# Tuning a nanobody against a TetR family domain

An aspartate on a helix, next to a hydrophobic patch, marks this site on a Streptomyces TetR family transcriptional regulator C-terminal domain-containing protein. The binder is a nanobody, numbered sequentially along its chain. All structures and outcomes here reflect a model's predictions, and none was measured in a laboratory.

Target: MPSRQACAGETELRPAVGKSFHAFWDGVQASPGEQLAGYELVHYALRQAGMEKLARRQYRHYLDVHEDLVTDIAEQTGVRWTVPGPVLARCLNSVLDGLTMCWLIDRDTESNRAVLDLTGRHLETLAVSRADVLSA

Starting nanobody: DVQLVESGGGVVQPGGSLRLSCVASGYLSSFPVLGWYRQAPGKEREKVAHIWVVGIIKYADSAKGRFTISRDESKNTVYLQMNSLRPEDTAAYYCRAISFSLFPDYWGQGTLVTVSS

Computed backbone of the complex, before any changes:
Amino acid sequence: MPSRQACAGETELRPAVGKSFHAFWDGVQASPGEQLAGYELVHYALRQAGMEKLARRQYRHYLDVHEDLVTDIAEQTGVRWTVPGPVLARCLNSVLDGLTMCWLIDRDTESNRAVLDLTGRHLETLAVSRADVLSA
Amino acid sequence: DVQLVESGGGVVQPGGSLRLSCVASGYLSSFPVLGWYRQAPGKEREKVAHIWVVGIIKYADSAKGRFTISRDESKNTVYLQMNSLRPEDTAAYYCRAISFSLFPDYWGQGTLVTVSS
Repeated sequence: MPSRQACAGETELRPAVGKSFHAFWDGVQASPGEQLAGYELVHYALRQAGMEKLARRQYRHYLDVHEDLVTDIAEQTGVRWTVPGPVLARCLNSVLDGLTMCWLIDRDTESNRAVLDLTGRHLETLAVSRADVLSA
Repeated sequence: DVQLVESGGGVVQPGGSLRLSCVASGYLSSFPVLGWYRQAPGKEREKVAHIWVVGIIKYADSAKGRFTISRDESKNTVYLQMNSLRPEDTAAYYCRAISFSLFPDYWGQGTLVTVSS
């Protein structure tokens, strides 16, 4: 009866985040033209009177996806986030958008991997075990 | 662009089983969430199940214990195994791929499941 497996949620947080970042990064690398086109469309919408609603709708969707991800990861890994889900979602969206733009400009894959690793370590500091919270 | 093509729908008796497939023409691993949704006549579309790229799976209450979602990266395919089907499972079933980025979500065209005696 391995006691370490009882805390699978805590030991799985970092791998779950890492695998999610891998999927993001694979998508960016596989379709840089589509990434660039997406930003062009948002920038165009922001400059055209009456099209700000389109930009807001797309961005809200991104925030919802990231918020759903962090919620689901917390449930499956047995953690609670110490910051509100919407704040965490905006943080992730901002980092991933920034990494995408940087890479589209300089193709520096190594720096982006380092930032993803840094972000994953930062996320760990924002989580506490649900078992610890309940016992407190 | 990514295209999602569902298959495996049909007519089945109550208590029967069906296996839905959704084949993607793009990089399936690029989508953090893959899912199945359904829409019965006159009702709103509802989530049935989803699977994260990391393997985390969630089911709607109506699907728990009867349906199983899985993915096969080598075939760019996501599956929904539906067992112990009931008449209330009658609906159009849609595959959905959700992106982390500014790109829009992708939906399949749907496959019809009818459960009747």

Each trial mutates the current lead, initially the starting nanobody, and is compared with it.

## Trial 1

What does W52L do in CDR2, where Trp52 lies against the target's Asp68 and Leu69 and hydrogen-bonds to Asp72?

Prediction: The modelled interaction gets weaker, and no reliable pose emerges. Leucine probably misses both the indole's broad face and its hydrogen-bond donor.

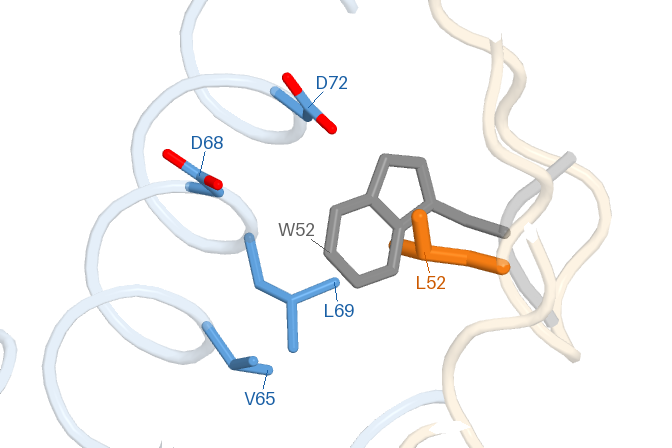
W52L near Asp68, Leu69 and Asp72, with the old side chain gray, the new one orange and target residues blue. In every panel, a dashed line is a polar contact in that particular model; the discussion ignores those that don't recur across predictions.

## Trial 2

How do I98M and L102E fare in CDR3? Ile98 touches the target's Val65, and Leu102 its Tyr39, Val42 and Tyr62.

Prediction: The pair is expected to reduce affinity, leaving the binder's placement uncertain. Burying a charge among hydrophobic residues may be costly, though neither mutation is isolated.

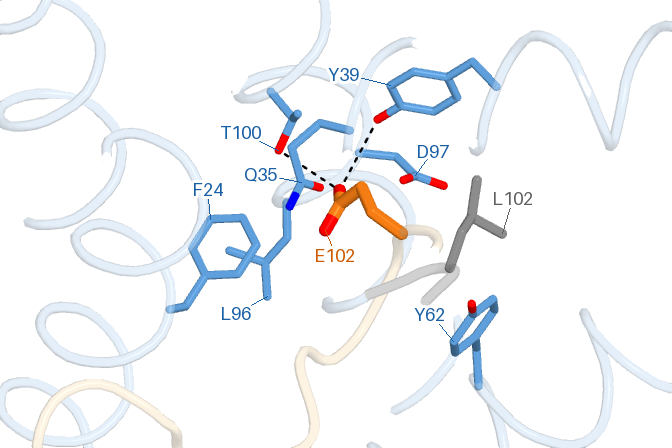
L102E with target residues Phe24, Tyr39 and Tyr62.

## Trial 3

What follows from D105N in CDR3, where Asp105 touches and hydrogen-bonds to the target's His61?

Prediction: The mutation is predicted to be tolerated and is not kept. Asparagine only grazes His61, suggesting that the hydrogen bond adds little.

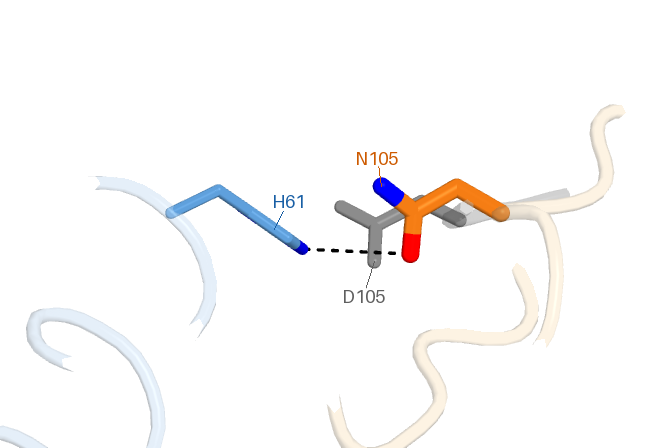
D105N beside the target's His61.

## Trial 4

What about W52F, which puts a smaller ring where tryptophan meets the target's Asp68, Leu69 and Asp72?

Prediction: It is predicted to impair binding, with no dependable pose. Aromatic character alone seems insufficient, perhaps because phenylalanine cannot hydrogen-bond to Asp72.

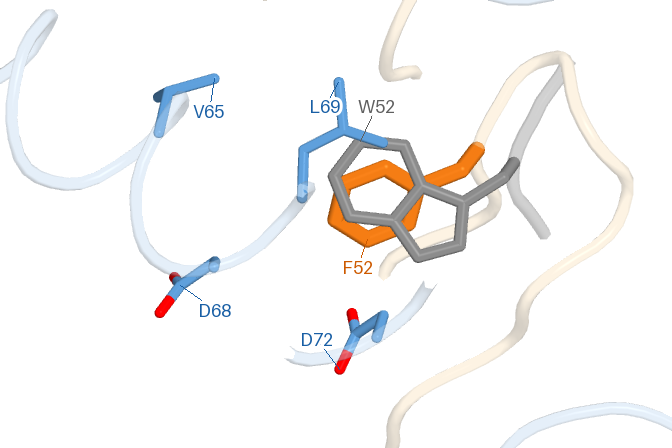
W52F near the target's Asp68, Leu69 and Asp72.

## Trial 5

How do W52I and S101K behave together? Trp52 covers the target's Asp68 and Leu69, while the backbone of CDR3's Ser101 bonds to its Tyr62.

Prediction: The combination is predicted to be damaging, and the model settles on no clear arrangement. Losing tryptophan could explain this, so lysine's effect is unknown.

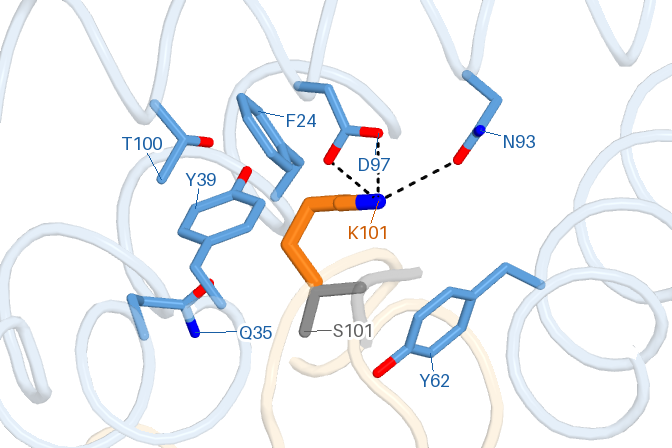
S101K with target residues Gln35, Tyr39 and Tyr62.

## Trial 6

What comes of F103L in CDR3, where Phe103 rests on the target's Glu34 and its backbone bonds to Tyr62?

Prediction: The mutation is expected to enhance affinity and joins the current lead. Leucine still touches Glu34, but binder residues 101 to 103 lose their backbone bonds to Tyr62. The contacts do not explain the gain.

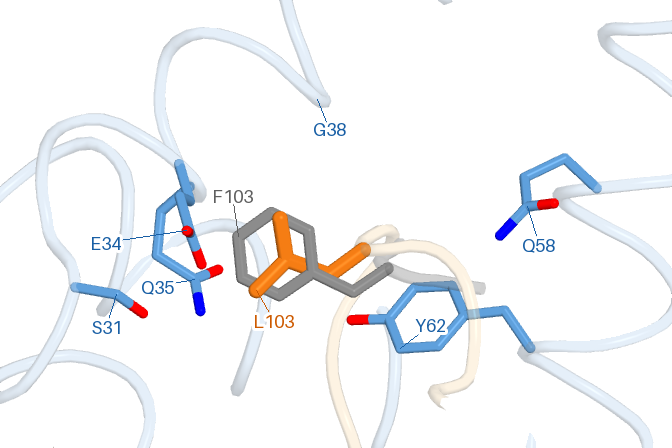
F103L near the target's Glu34 and Tyr62.

## Trial 7

What does K58R change in CDR2, where Lys58 forms salt bridges with the target's Asp72 and Glu75?

Prediction: The modelled interaction gets stronger, and the mutation is kept. Arginine bridges Asp68 and Asp72 instead, its broad guanidinium group probably suiting two carboxylates one helical turn apart.

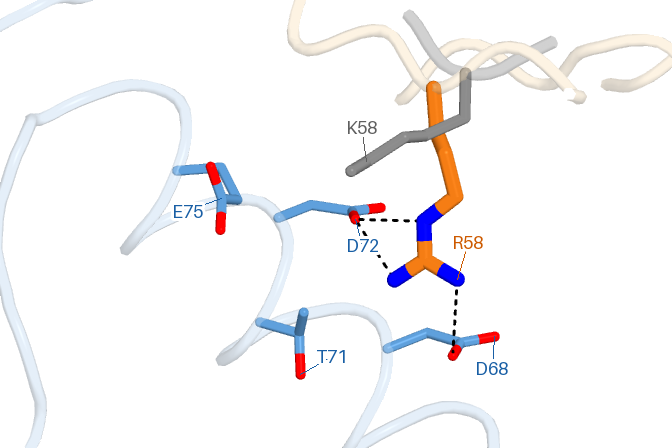
K58R among the target's Asp68, Asp72 and Glu75.

## Trial 8

What happens with G55P and D105Y? Gly55 in CDR2 has no steady target contact, and Asp105 hydrogen-bonds to the target's His61.

Prediction: Together they are predicted to impair binding. Proline brushes the target's Gln76, tyrosine meets His61 without the hydrogen bond, and Trp52 replaces Ile98 against the target's Val65. Proline may strain the loop, but either mutation could be responsible.

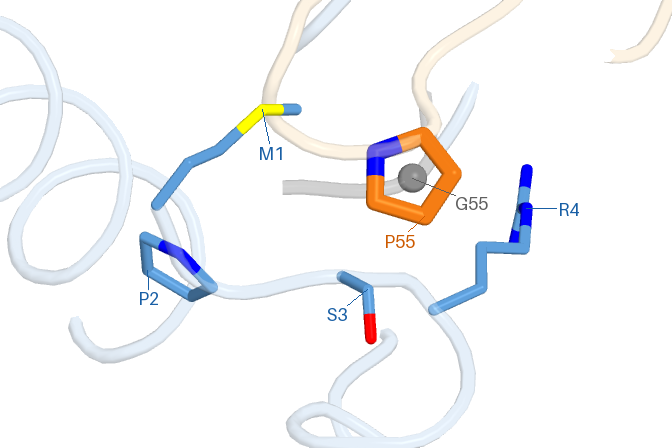
G55P near the target's Met1 to Arg4.

## Trial 9

How does Y27F fare in CDR1, where Tyr27 lies against the target's Ser31 and Glu34?

Prediction: It is expected to reduce affinity. Phenylalanine retains only Glu34, and Arg58 loses its bridge to the target's Asp68. The hydroxyl may suit this polar spot.

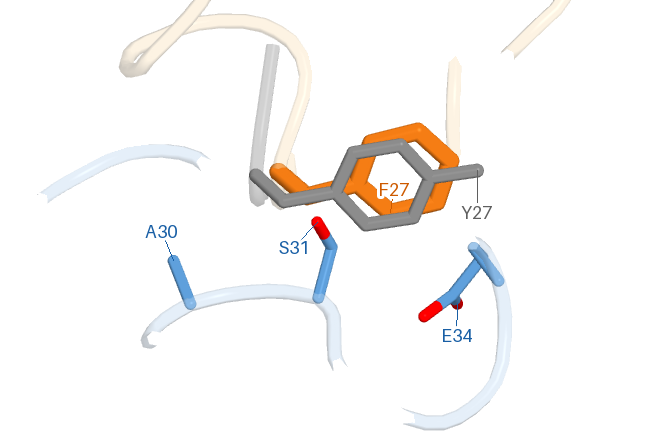
Y27F beside the target's Ser31 and Glu34.

## Trial 10

What does W52T do, placing a small polar residue where tryptophan contacts the target's Asp68, Leu69 and Asp72?

Prediction: The modelled interaction gets weaker. Threonine scarcely reaches Leu69 and Asp72, and Arg58 trades the target's Asp68 for Glu75. A hydroxyl on so short a side chain apparently cannot replace the indole.

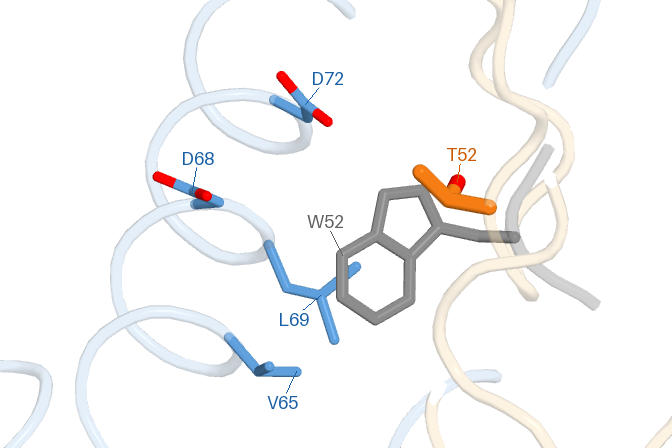
W52T near the target's Asp68, Leu69 and Asp72.

## Trial 11

What follows from R58I, at the arginine that bridges the target's Asp68 and Asp72?

Prediction: It is predicted to be severely damaging, and no credible pose remains. Isoleucine offers these acids neither charge nor hydrogen bonds, which likely explains the loss.

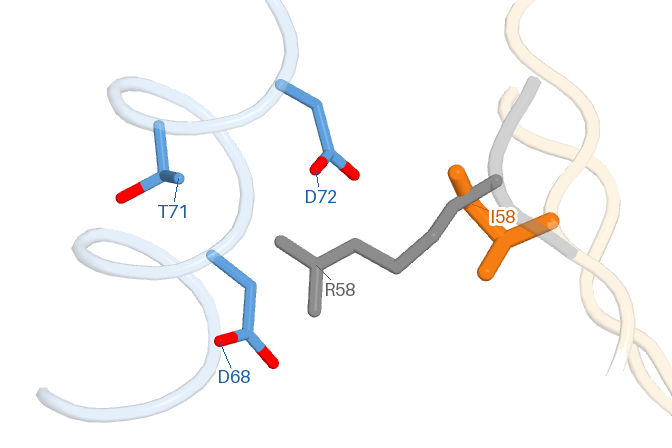
R58I facing the target's Asp68 and Asp72.

## Trial 12

What about F100L in CDR3, where Phe100 nestles against the target's Phe24, Val65, His66 and Leu69?

Prediction: Expected affinity is essentially unchanged, and the current lead stays. Leucine keeps these partners and adds a backbone bond to His66, so a hydrophobic side chain seems to suffice without a ring.

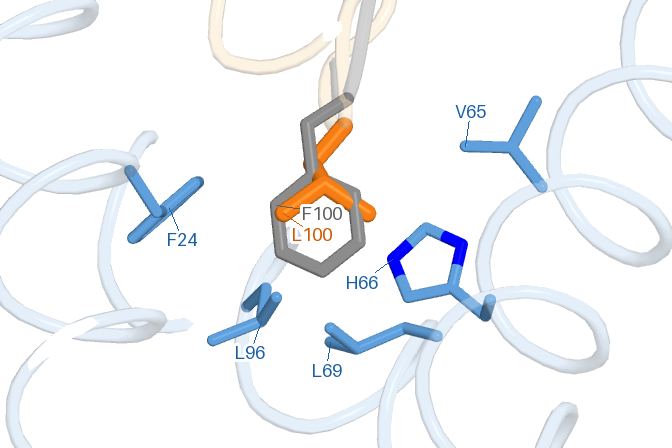
F100L among the target's Phe24, Val65, His66 and Leu69.

## Trial 13

How do P32L and L102F act together? Pro32 in CDR1 has no steady partner, while Leu102 sits among the target's Gly38, Tyr39, Val42, Tyr59 and Tyr62.

Prediction: The pair is predicted to improve binding greatly, and both are carried forward. Leu32 reaches the target's Phe24, Phe102 touches Gln58 in place of Tyr39, and Arg58 engages Asp68 more fully. Added hydrophobic contact may help, but this trial cannot apportion credit.

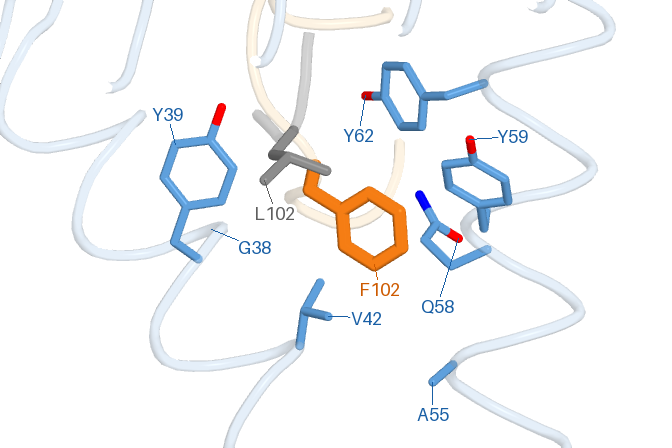
L102F among the target's Tyr39, Val42, Gln58, Tyr59 and Tyr62.

## Trial 14

What do L32I and V54T change? Leu32 touches the target's Phe24. In CDR2, Val54 meets its Cys7 and Ser20 and pairs backbones with Ala6 and Cys7.

Prediction: The pair is predicted to be tolerated and is not adopted. Isoleucine keeps Phe24, while threonine gives up the backbone pairing and lies on Lys19 and Ser20. That pairing may be dispensable.

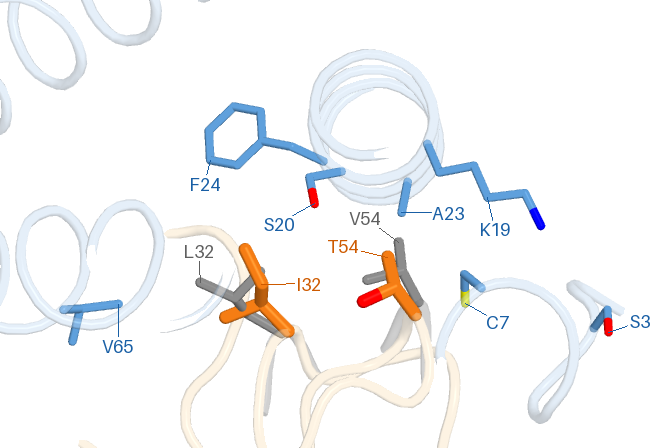
V54T and L32I with target residues Cys7, Lys19, Ser20 and Phe24.

## Trial 15

What comes of F102L, restoring leucine where phenylalanine contacts the target's Gly38, Val42, Gln58, Tyr59 and Tyr62?

Prediction: It is predicted to be advantageous and enters the current lead. Leucine regains Tyr39 and may fit the pocket better, although neighboring binder residues lose backbone bonds to Tyr62. The design now differs from that of trial 7 only by P32L, which therefore earns credit for the large gain.

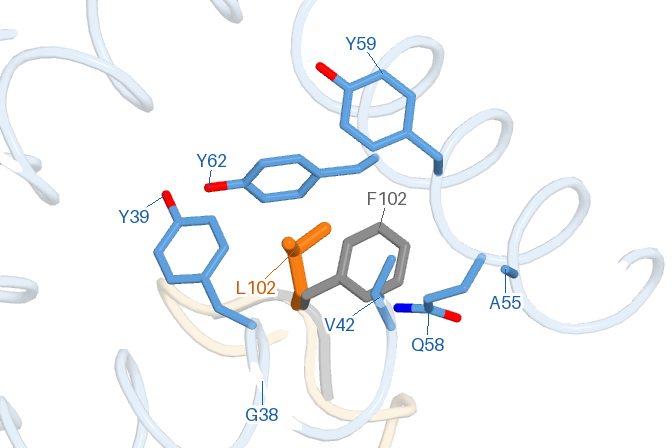
F102L among the target's Tyr39, Val42, Tyr59 and Tyr62.

## Trial 16

How do W52F and S101T fare? Trp52 covers the target's Val65, Asp68 and Leu69 and bonds to Asp72, while Ser101 touches its Glu34 and Gln35.

Prediction: The modelled interaction gets much weaker, and the pose shifts. Threonine hydrogen-bonds to Gln35, but Leu32 leaves the target's Phe24, and neither Phe52 nor the binder's His50 bonds to Asp72. Trial 4 makes W52F the likelier cause, without clearing S101T.

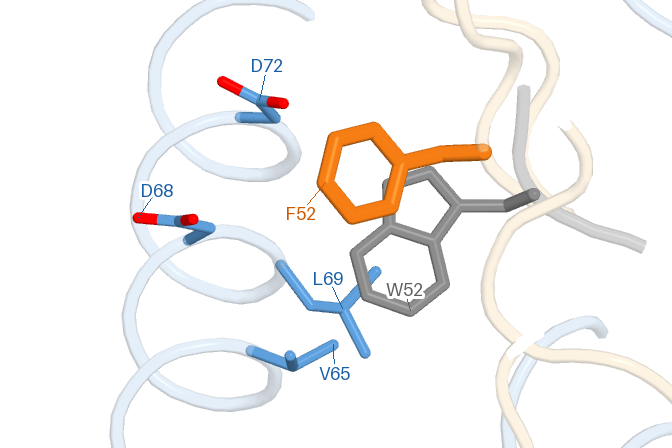
W52F with target residues Val65, Asp68, Leu69 and Asp72.

## What does this target want from a binder?

The best design carries P32L, K58R and F103L. It has a confidently modelled interface and is predicted to bind far better than the start.

Final nanobody: DVQLVESGGGVVQPGGSLRLSCVASGYLSSFLVLGWYRQAPGKEREKVAHIWVVGIIRYADSAKGRFTISRDESKNTVYLQMNSLRPEDTAAYYCRAISFSLLPDYWGQGTLVTVSS

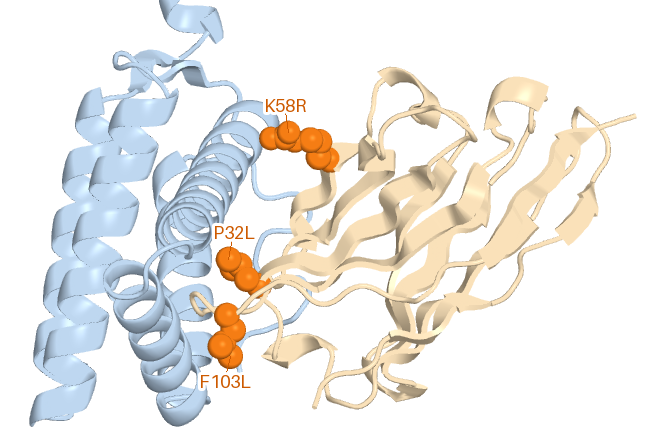
The final complex, with the target pale blue, the binder pale orange and changed side chains as orange spheres.

Along the target's acidic helix, the predictions favor tryptophan at binder position 52, covering Leu69 and bonding to Asp72, and arginine at 58, bridging Asp68 and Asp72. They favor an aliphatic residue at 32 against the target's Phe24, and leucine at 102 in its tyrosine-lined pocket. Leucine also fares better than phenylalanine at 103, and tyrosine better than phenylalanine at 27. Position 100 accepts phenylalanine or leucine, and 105 aspartate or asparagine.

The predictions argue against shrinking Trp52 or making position 58 hydrophobic. Glutamate at 102 and proline at 55 are also suspect, though each was tried only alongside another mutation.